# Designing a minibinder against TcmJ

The target is the cupin type-2 domain of tetracenomycin polyketide synthase protein TcmJ from Streptomyces glaucescens.

Target sequence: HIELAPGESVTEHYHPFSDKYLYLIEGSLVVRVNGEEVRLERDEALFVTRGQRHRIENRGNVPARVV

Starting binder sequence: SEVSPEELKVKLLEILEEGRKKGRLTVGVEREVKGGVKYFTFRFSNGTVLTVKAESEEDVNALLNALREARSIVEKENNDLGVAAVDFMISRVQ

Folding the sequences together gives this model.
């Protein structure tokens, strides 16, 4: 489990050999994939194919908890 | 909108192909029980919202079978993102 405090972000990166899966159990996140923003809400999962640049940010005012 | 398992499968396959082309997809699954009847609502990043009503375990099994059929199709197409998304949906229904 990973937690992002309000205003916290994970620097933009990508995974060349593996797909990325995130499941949000608390809070909300803004995810930017190849420059396009997608909002992820509680109980939603995000699927990103390998090689896709992505950045995640908690723009809310409560902690975001991710599996 | 409320759809049958077959309608869900058809629309889901379109959504999974869109996700494959974009390289990203979000999926939300909500389960609600009202008067002994289960409602599974699936929400996707393109704005589509689909609800399947299940009045019995037979209905739940029909939903699971439709999801497994979609999984088989996208797996044969080498759509790994689609396979992961469907596996998530199956896990949330079971």
């Amino acid at each position: 489990h990973i937690e992002l405090a309000p205003g916290e972000s994970v620097t933009e990166h990508y995974h060349p050999f593996s797909d990325k899966y995130l499941y949000l159990i608390e809070g909300s996140l803004v995810v930017r994939v190849n420059g396009e923003e997608v909002r992820l809400e509680r109980d939603e999962a995000l699927f990103v194919t390998r090689g896709q640049r992505h950045r995640i940010e908690n723009r809310g005012n409560v902690p975001a908890r991710v599996v | 909108s409320e759809v049958s398992p077959e309608e869900l499968k058809v629309k889901l396959l379109e959504i999974l192909e869109e996700g494959r082309k974009k390289g990203r997809l979000t999926v939300g699954v909500e389960r609600e029980v009202k008067g002994g009847v289960k409602y599974f609502t699936f929400r996707f990043s393109n704005g589509t919202v689909l609800t399947v009503k299940a009045e019995s375990e037979e209905d739940v099994n029909a939903l699971l079978n439709a999801l497994r059929e979609a999984r088989s199709i996208v797996e044969k197409e080498n759509n790994d993102l689609g396979v992961a998304a469907v596996d998530f949906m199956i896990s949330r229904v079971q």

All structures and binding outcomes here come from computation rather than measurement.

## Strand 1 and helix 3

Trial 1. In your view, is V27->E + G28->Y a gain or a loss for binding?

Prediction: Seemingly a loss. On binder strand 1, E27 keeps valine's backbone hydrogen bond to target A45 and its contact with target F47, but puts a charge beside that nonpolar ring. Y28 meets target D43 and E44, while binder T26 shifts from target L40 and L46 to E44. Either mutation could be responsible, and the starting design remains the parent.

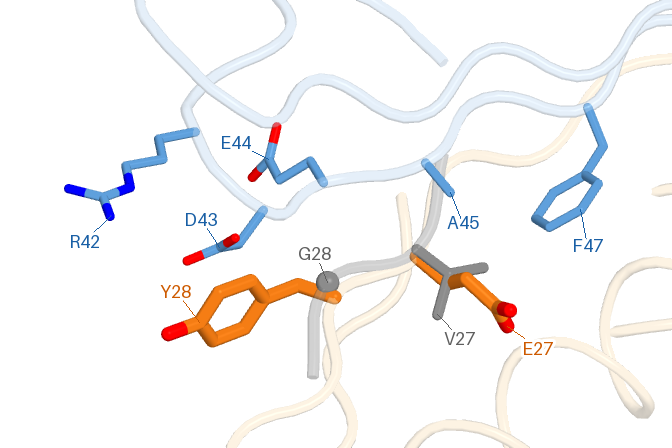
V27->E + G28->Y near target D43, E44, A45 and F47, with old side chains gray, new ones orange and target residues blue. Here and below, any dashes link polar atoms that lie close in one sampled model; the description keeps to bonds found in a majority of the models.

Trial 2. Does L25->M + V27->Y + L81->M weaken binding?

Prediction: No, binding looks unaffected. Binder positions 25 and 27 keep their backbone bonds to target F47 and A45. The side chain at 27 trades target F47 for Y21 and A45, while M81, on helix 3, keeps target F47 but loses T49. Gains and losses may cancel, and the parent stays.

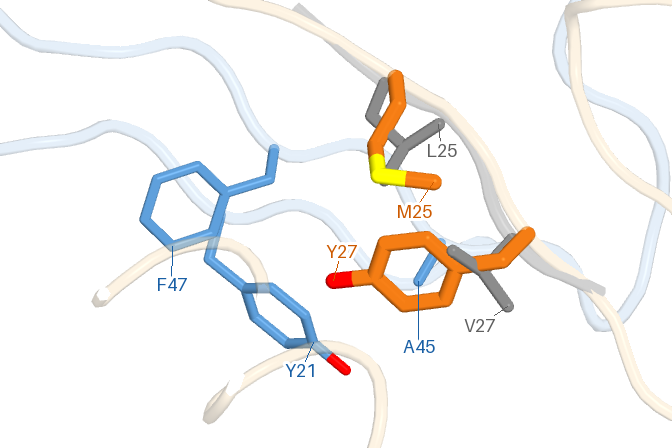
V27->Y + L25->M beside target Y21, A45 and F47.

Trial 3. Does A84->M + A85->I + F88->L make this a better binder?

Prediction: No, a worse one. The parent's F88 rests against target Y23, A45 and F47, whereas leucine only grazes the surface. M84 loses target Y21, and I85 scarcely reaches target F47. Thinner packing along helix 3 plausibly explains the loss, and the mutations are dropped.

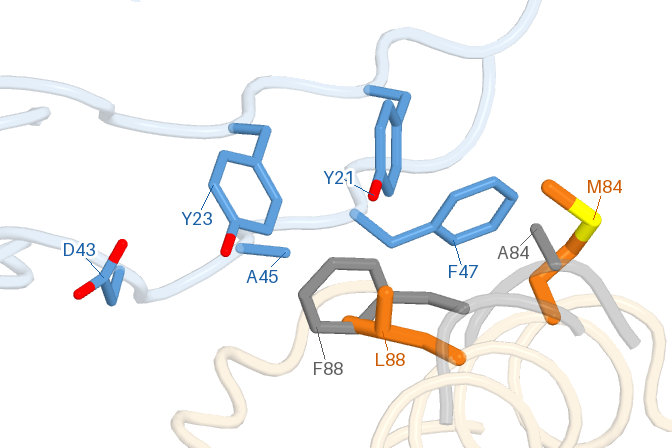
F88->L + A84->M facing target Y21, Y23, A45 and F47.

Trial 4. Would V27->F + F88->V help or hurt the interaction?

Prediction: Hurt, and badly. In the parent, which is retained, both residues contact target A45 and F47. The variant cannot be placed reliably on the target, so crowding at 27 and lost aromatic packing at 88 are only guesses.

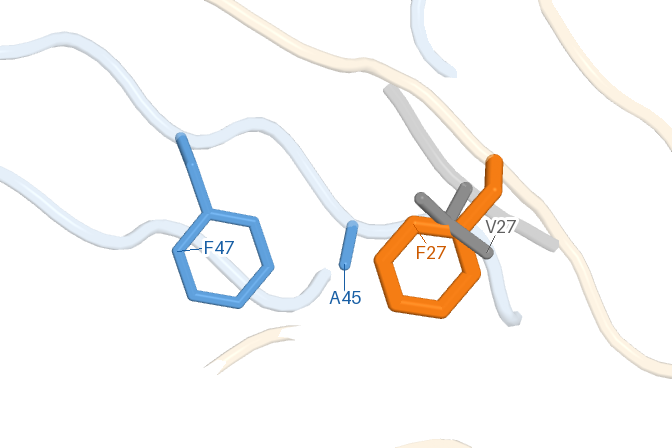
V27->F beside target A45 and F47.

## Outlying positions and helix 3

Trial 5. Any binding penalty from E6->R + K38->T + E58->S?

Prediction: None, and no bonus either. These residues, on binder helix 1, strand 2 and helix 2, make no lasting target contact before or after. A salt bridge appears between binder D80 and target R50 without evident benefit, and the parent stays.

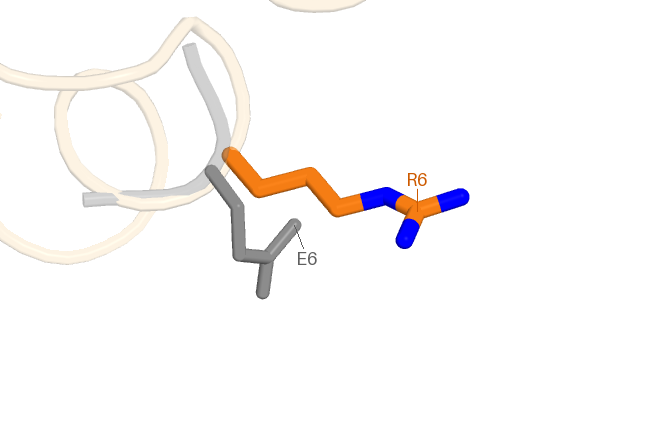
E6->R, with no target residue near enough to draw.

Trial 6. Does E55->K + A84->S + A85->V hurt binding?

Prediction: No, it helps, and this becomes the parent. Binder position 84 loses target Y21 but keeps F47, and the larger V85 may fit that ring more snugly than alanine does. Loop residue 55 stays out of contact. Elsewhere, binder G23 gains a hydrogen bond to target Q52, and D80 pairs with target R50. No single mutation can take the credit.

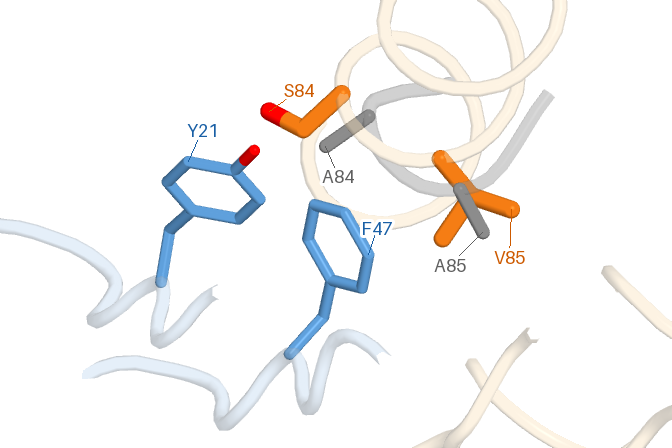
A84->S + A85->V beside target Y21 and F47.

Trial 7. Would you call S84->A + F88->W + S91->K a gain or a loss?

Prediction: Seemingly neither; a wash. W88 covers target Y23, A45 and F47 as phenylalanine does, A84 still meets target F47, and K91 finds no stable partner. A salt bridge forms between binder R43 and target E44 while the one between binder D80 and target R50 disappears. The parent is unchanged.

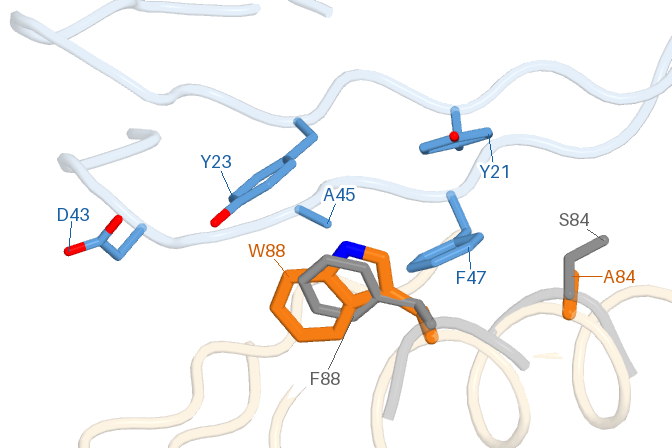
F88->W + S84->A facing target Y21, Y23, A45 and F47.

Trial 8. Does D59->E + L81->M + S91->R weaken binding?

Prediction: No, it strengthens it, and all three mutations carry forward. M81 keeps leucine's contacts with target F47 and T49 and adds a backbone hydrogen bond to target D19. R91 now brushes target Y21, while position 59 on helix 2 remains out of contact. The new bond may help, though M81 also appears in the neutral trial 2.

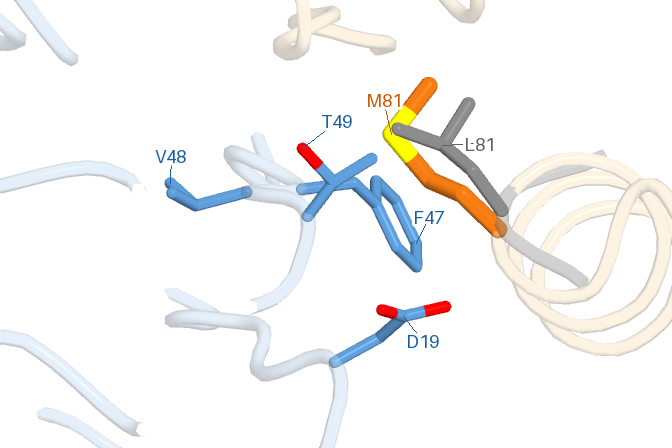
L81->M among target D19, F47, V48 and T49.

## Strand 1, its loop and helix 3

Trial 9. Does T26->K + F88->W make this a better binder?

Prediction: Yes, it does, giving a new parent. Where threonine simply touches target E44, the long, positive lysine forms a salt bridge with it, lies against target L40 and hydrogen-bonds to the backbone of target R39. W88 adds target Y21 to its contacts. Since W88 is part of the neutral trial 7, K26 seems the likelier contributor, although it is never tested alone.

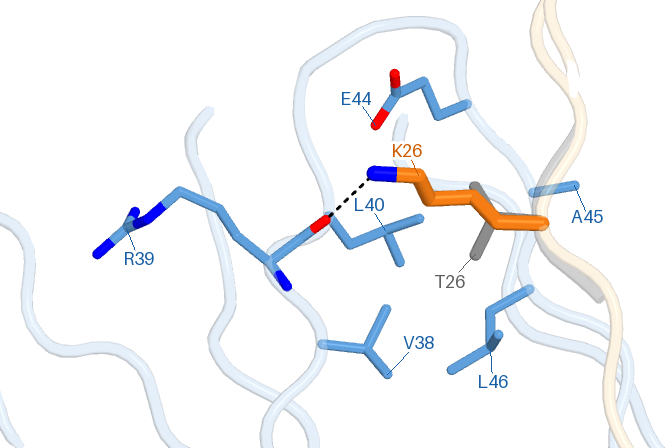
T26->K near target R39, L40 and E44.

Trial 10. Would R24->S + S84->I help or hurt the interaction?

Prediction: Neither, really, so the parent stays. Serine gives up arginine's salt bridge to target E36 and most of its packing around target V33 and V38. Compensation may come from binder K22, which now pairs with E36, and from I84, which reaches target D19 and K20 as well as F47.

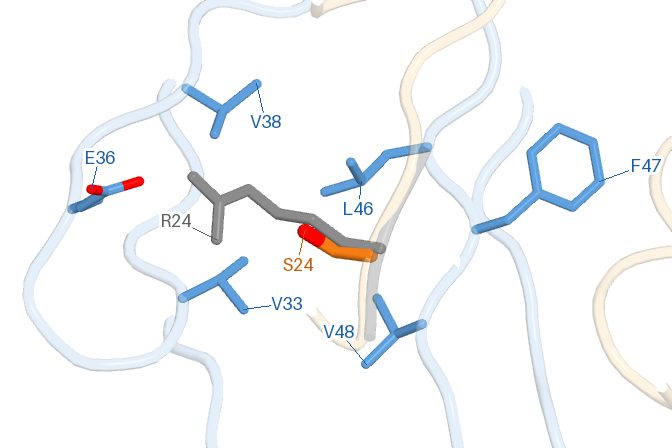
R24->S near target V33, E36 and V38.

Trial 11. Any binding penalty from R24->E + L25->Y?

Prediction: Yes, a large one, and both mutations are dropped. E24 loses arginine's packing and replaces the salt bridge to target E36 with two neighboring negative charges. Y25 keeps its backbone bond to target F47 and now leans on that residue, while binder V27 loses touch with it. Repulsion is a likely cause, though the tyrosine may contribute.

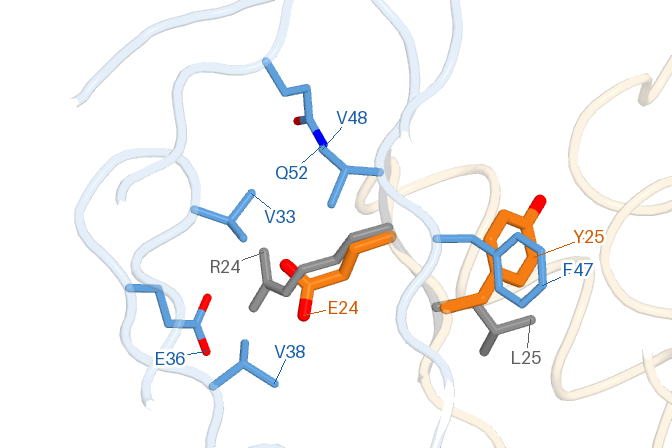
R24->E + L25->Y near target V33, E36, V38 and F47.

Trial 12. Does G23->F + V85->K hurt binding?

Prediction: Yes, severely, so the parent stands. Its loop residue G23 hydrogen-bonds through the backbone to target T49, and its V85 sits against target F47. The variant yields no trustworthy bound structure. Phenylalanine might distort the loop, or lysine might bury a charge in a nonpolar patch.

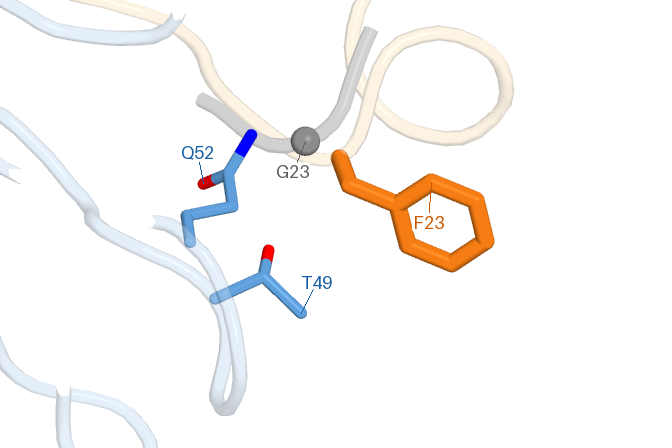
G23->F beside target T49 and Q52.

Trial 13. Is R24->L + M81->T a gain or a loss for binding?

Prediction: Seemingly a heavy loss, and the parent is kept. L24 retains target V33 but loses E36 and V38. T81 gains another hydrogen bond to target D19 but no longer reaches F47. Binder K22 pairs with target E36, as in trial 10, where losing R24 is tolerated. That comparison points toward lost packing at 81 without isolating it.

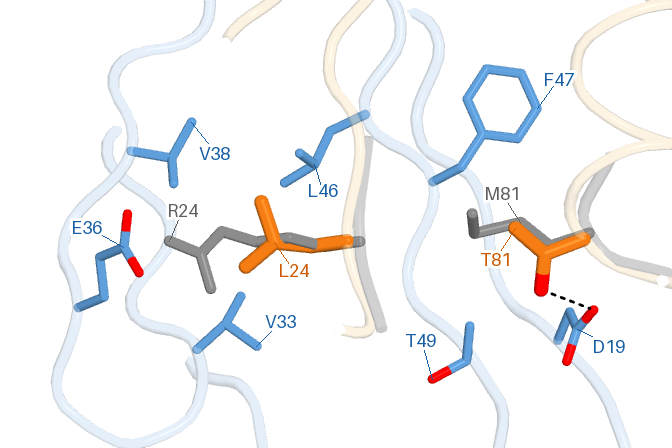
R24->L + M81->T near target D19, V33, E36, F47 and T49.

## Strand 2 and helix 3

Trial 14. Does F40->Y + D80->S + G82->A weaken binding?

Prediction: No, binding looks unaffected, and the parent stays. Binder D80 pairs with target R50 but lies near the negative target D19. Serine gives up both interactions and hydrogen-bonds to D19, plausibly an even trade. Binder positions 40 and 82 have no consistent target contact in either form.

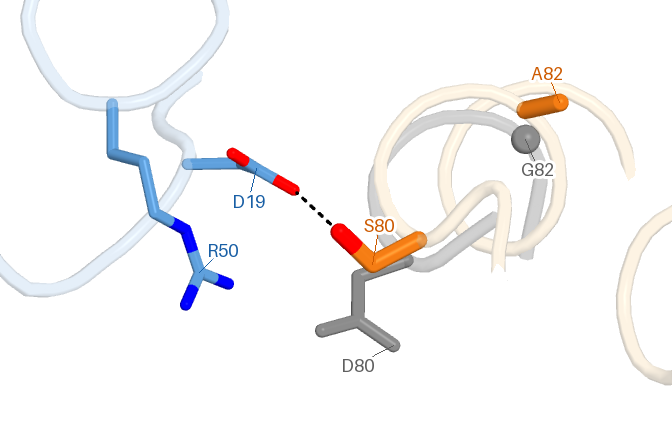
D80->S + G82->A near target D19 and R50.

## The whole interface

The best design is the parent from trial 9, predicted to bind far better than the start. It carries T26->K + E55->K + D59->E + L81->M + A84->S + A85->V + F88->W + S91->R.

Final binder sequence: SEVSPEELKVKLLEILEEGRKKGRLKVGVEREVKGGVKYFTFRFSNGTVLTVKAKSEEEVNALLNALREARSIVEKENNDMGVSVVDWMIRRVQ

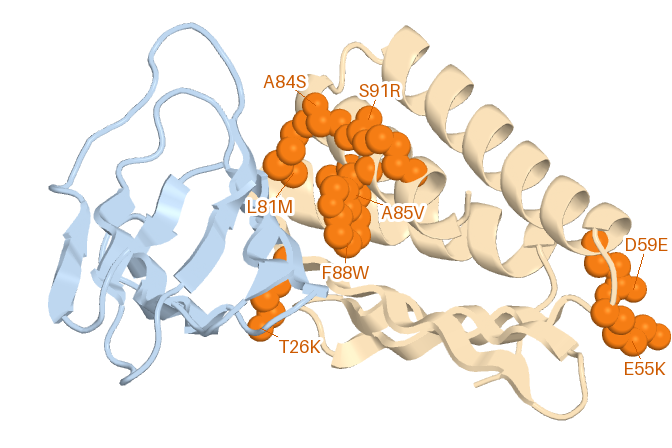
The final complex, with the target pale blue, the binder pale orange and side chains that differ from the start as orange spheres.

The predictions favor a binder whose backbone at G23, L25 and V27 pairs with target T49, F47 and A45. Along that strand, long positive side chains at 24 and 26 suit target E36 and E44, although R24 can be replaced in at least one combination.

On helix 3, they favor nonpolar cover for target F47: methionine at 81, valine at 85 and a large aromatic at 88 that also reaches target Y23 and A45. Binder positions 80 and 84 appear more forgiving.

Judging from combined mutations, the predictions disfavor negative charge at binder positions 24 and 27, bulk at 23, a short polar residue at 81, lysine at 85 and a smaller aliphatic side chain at 88.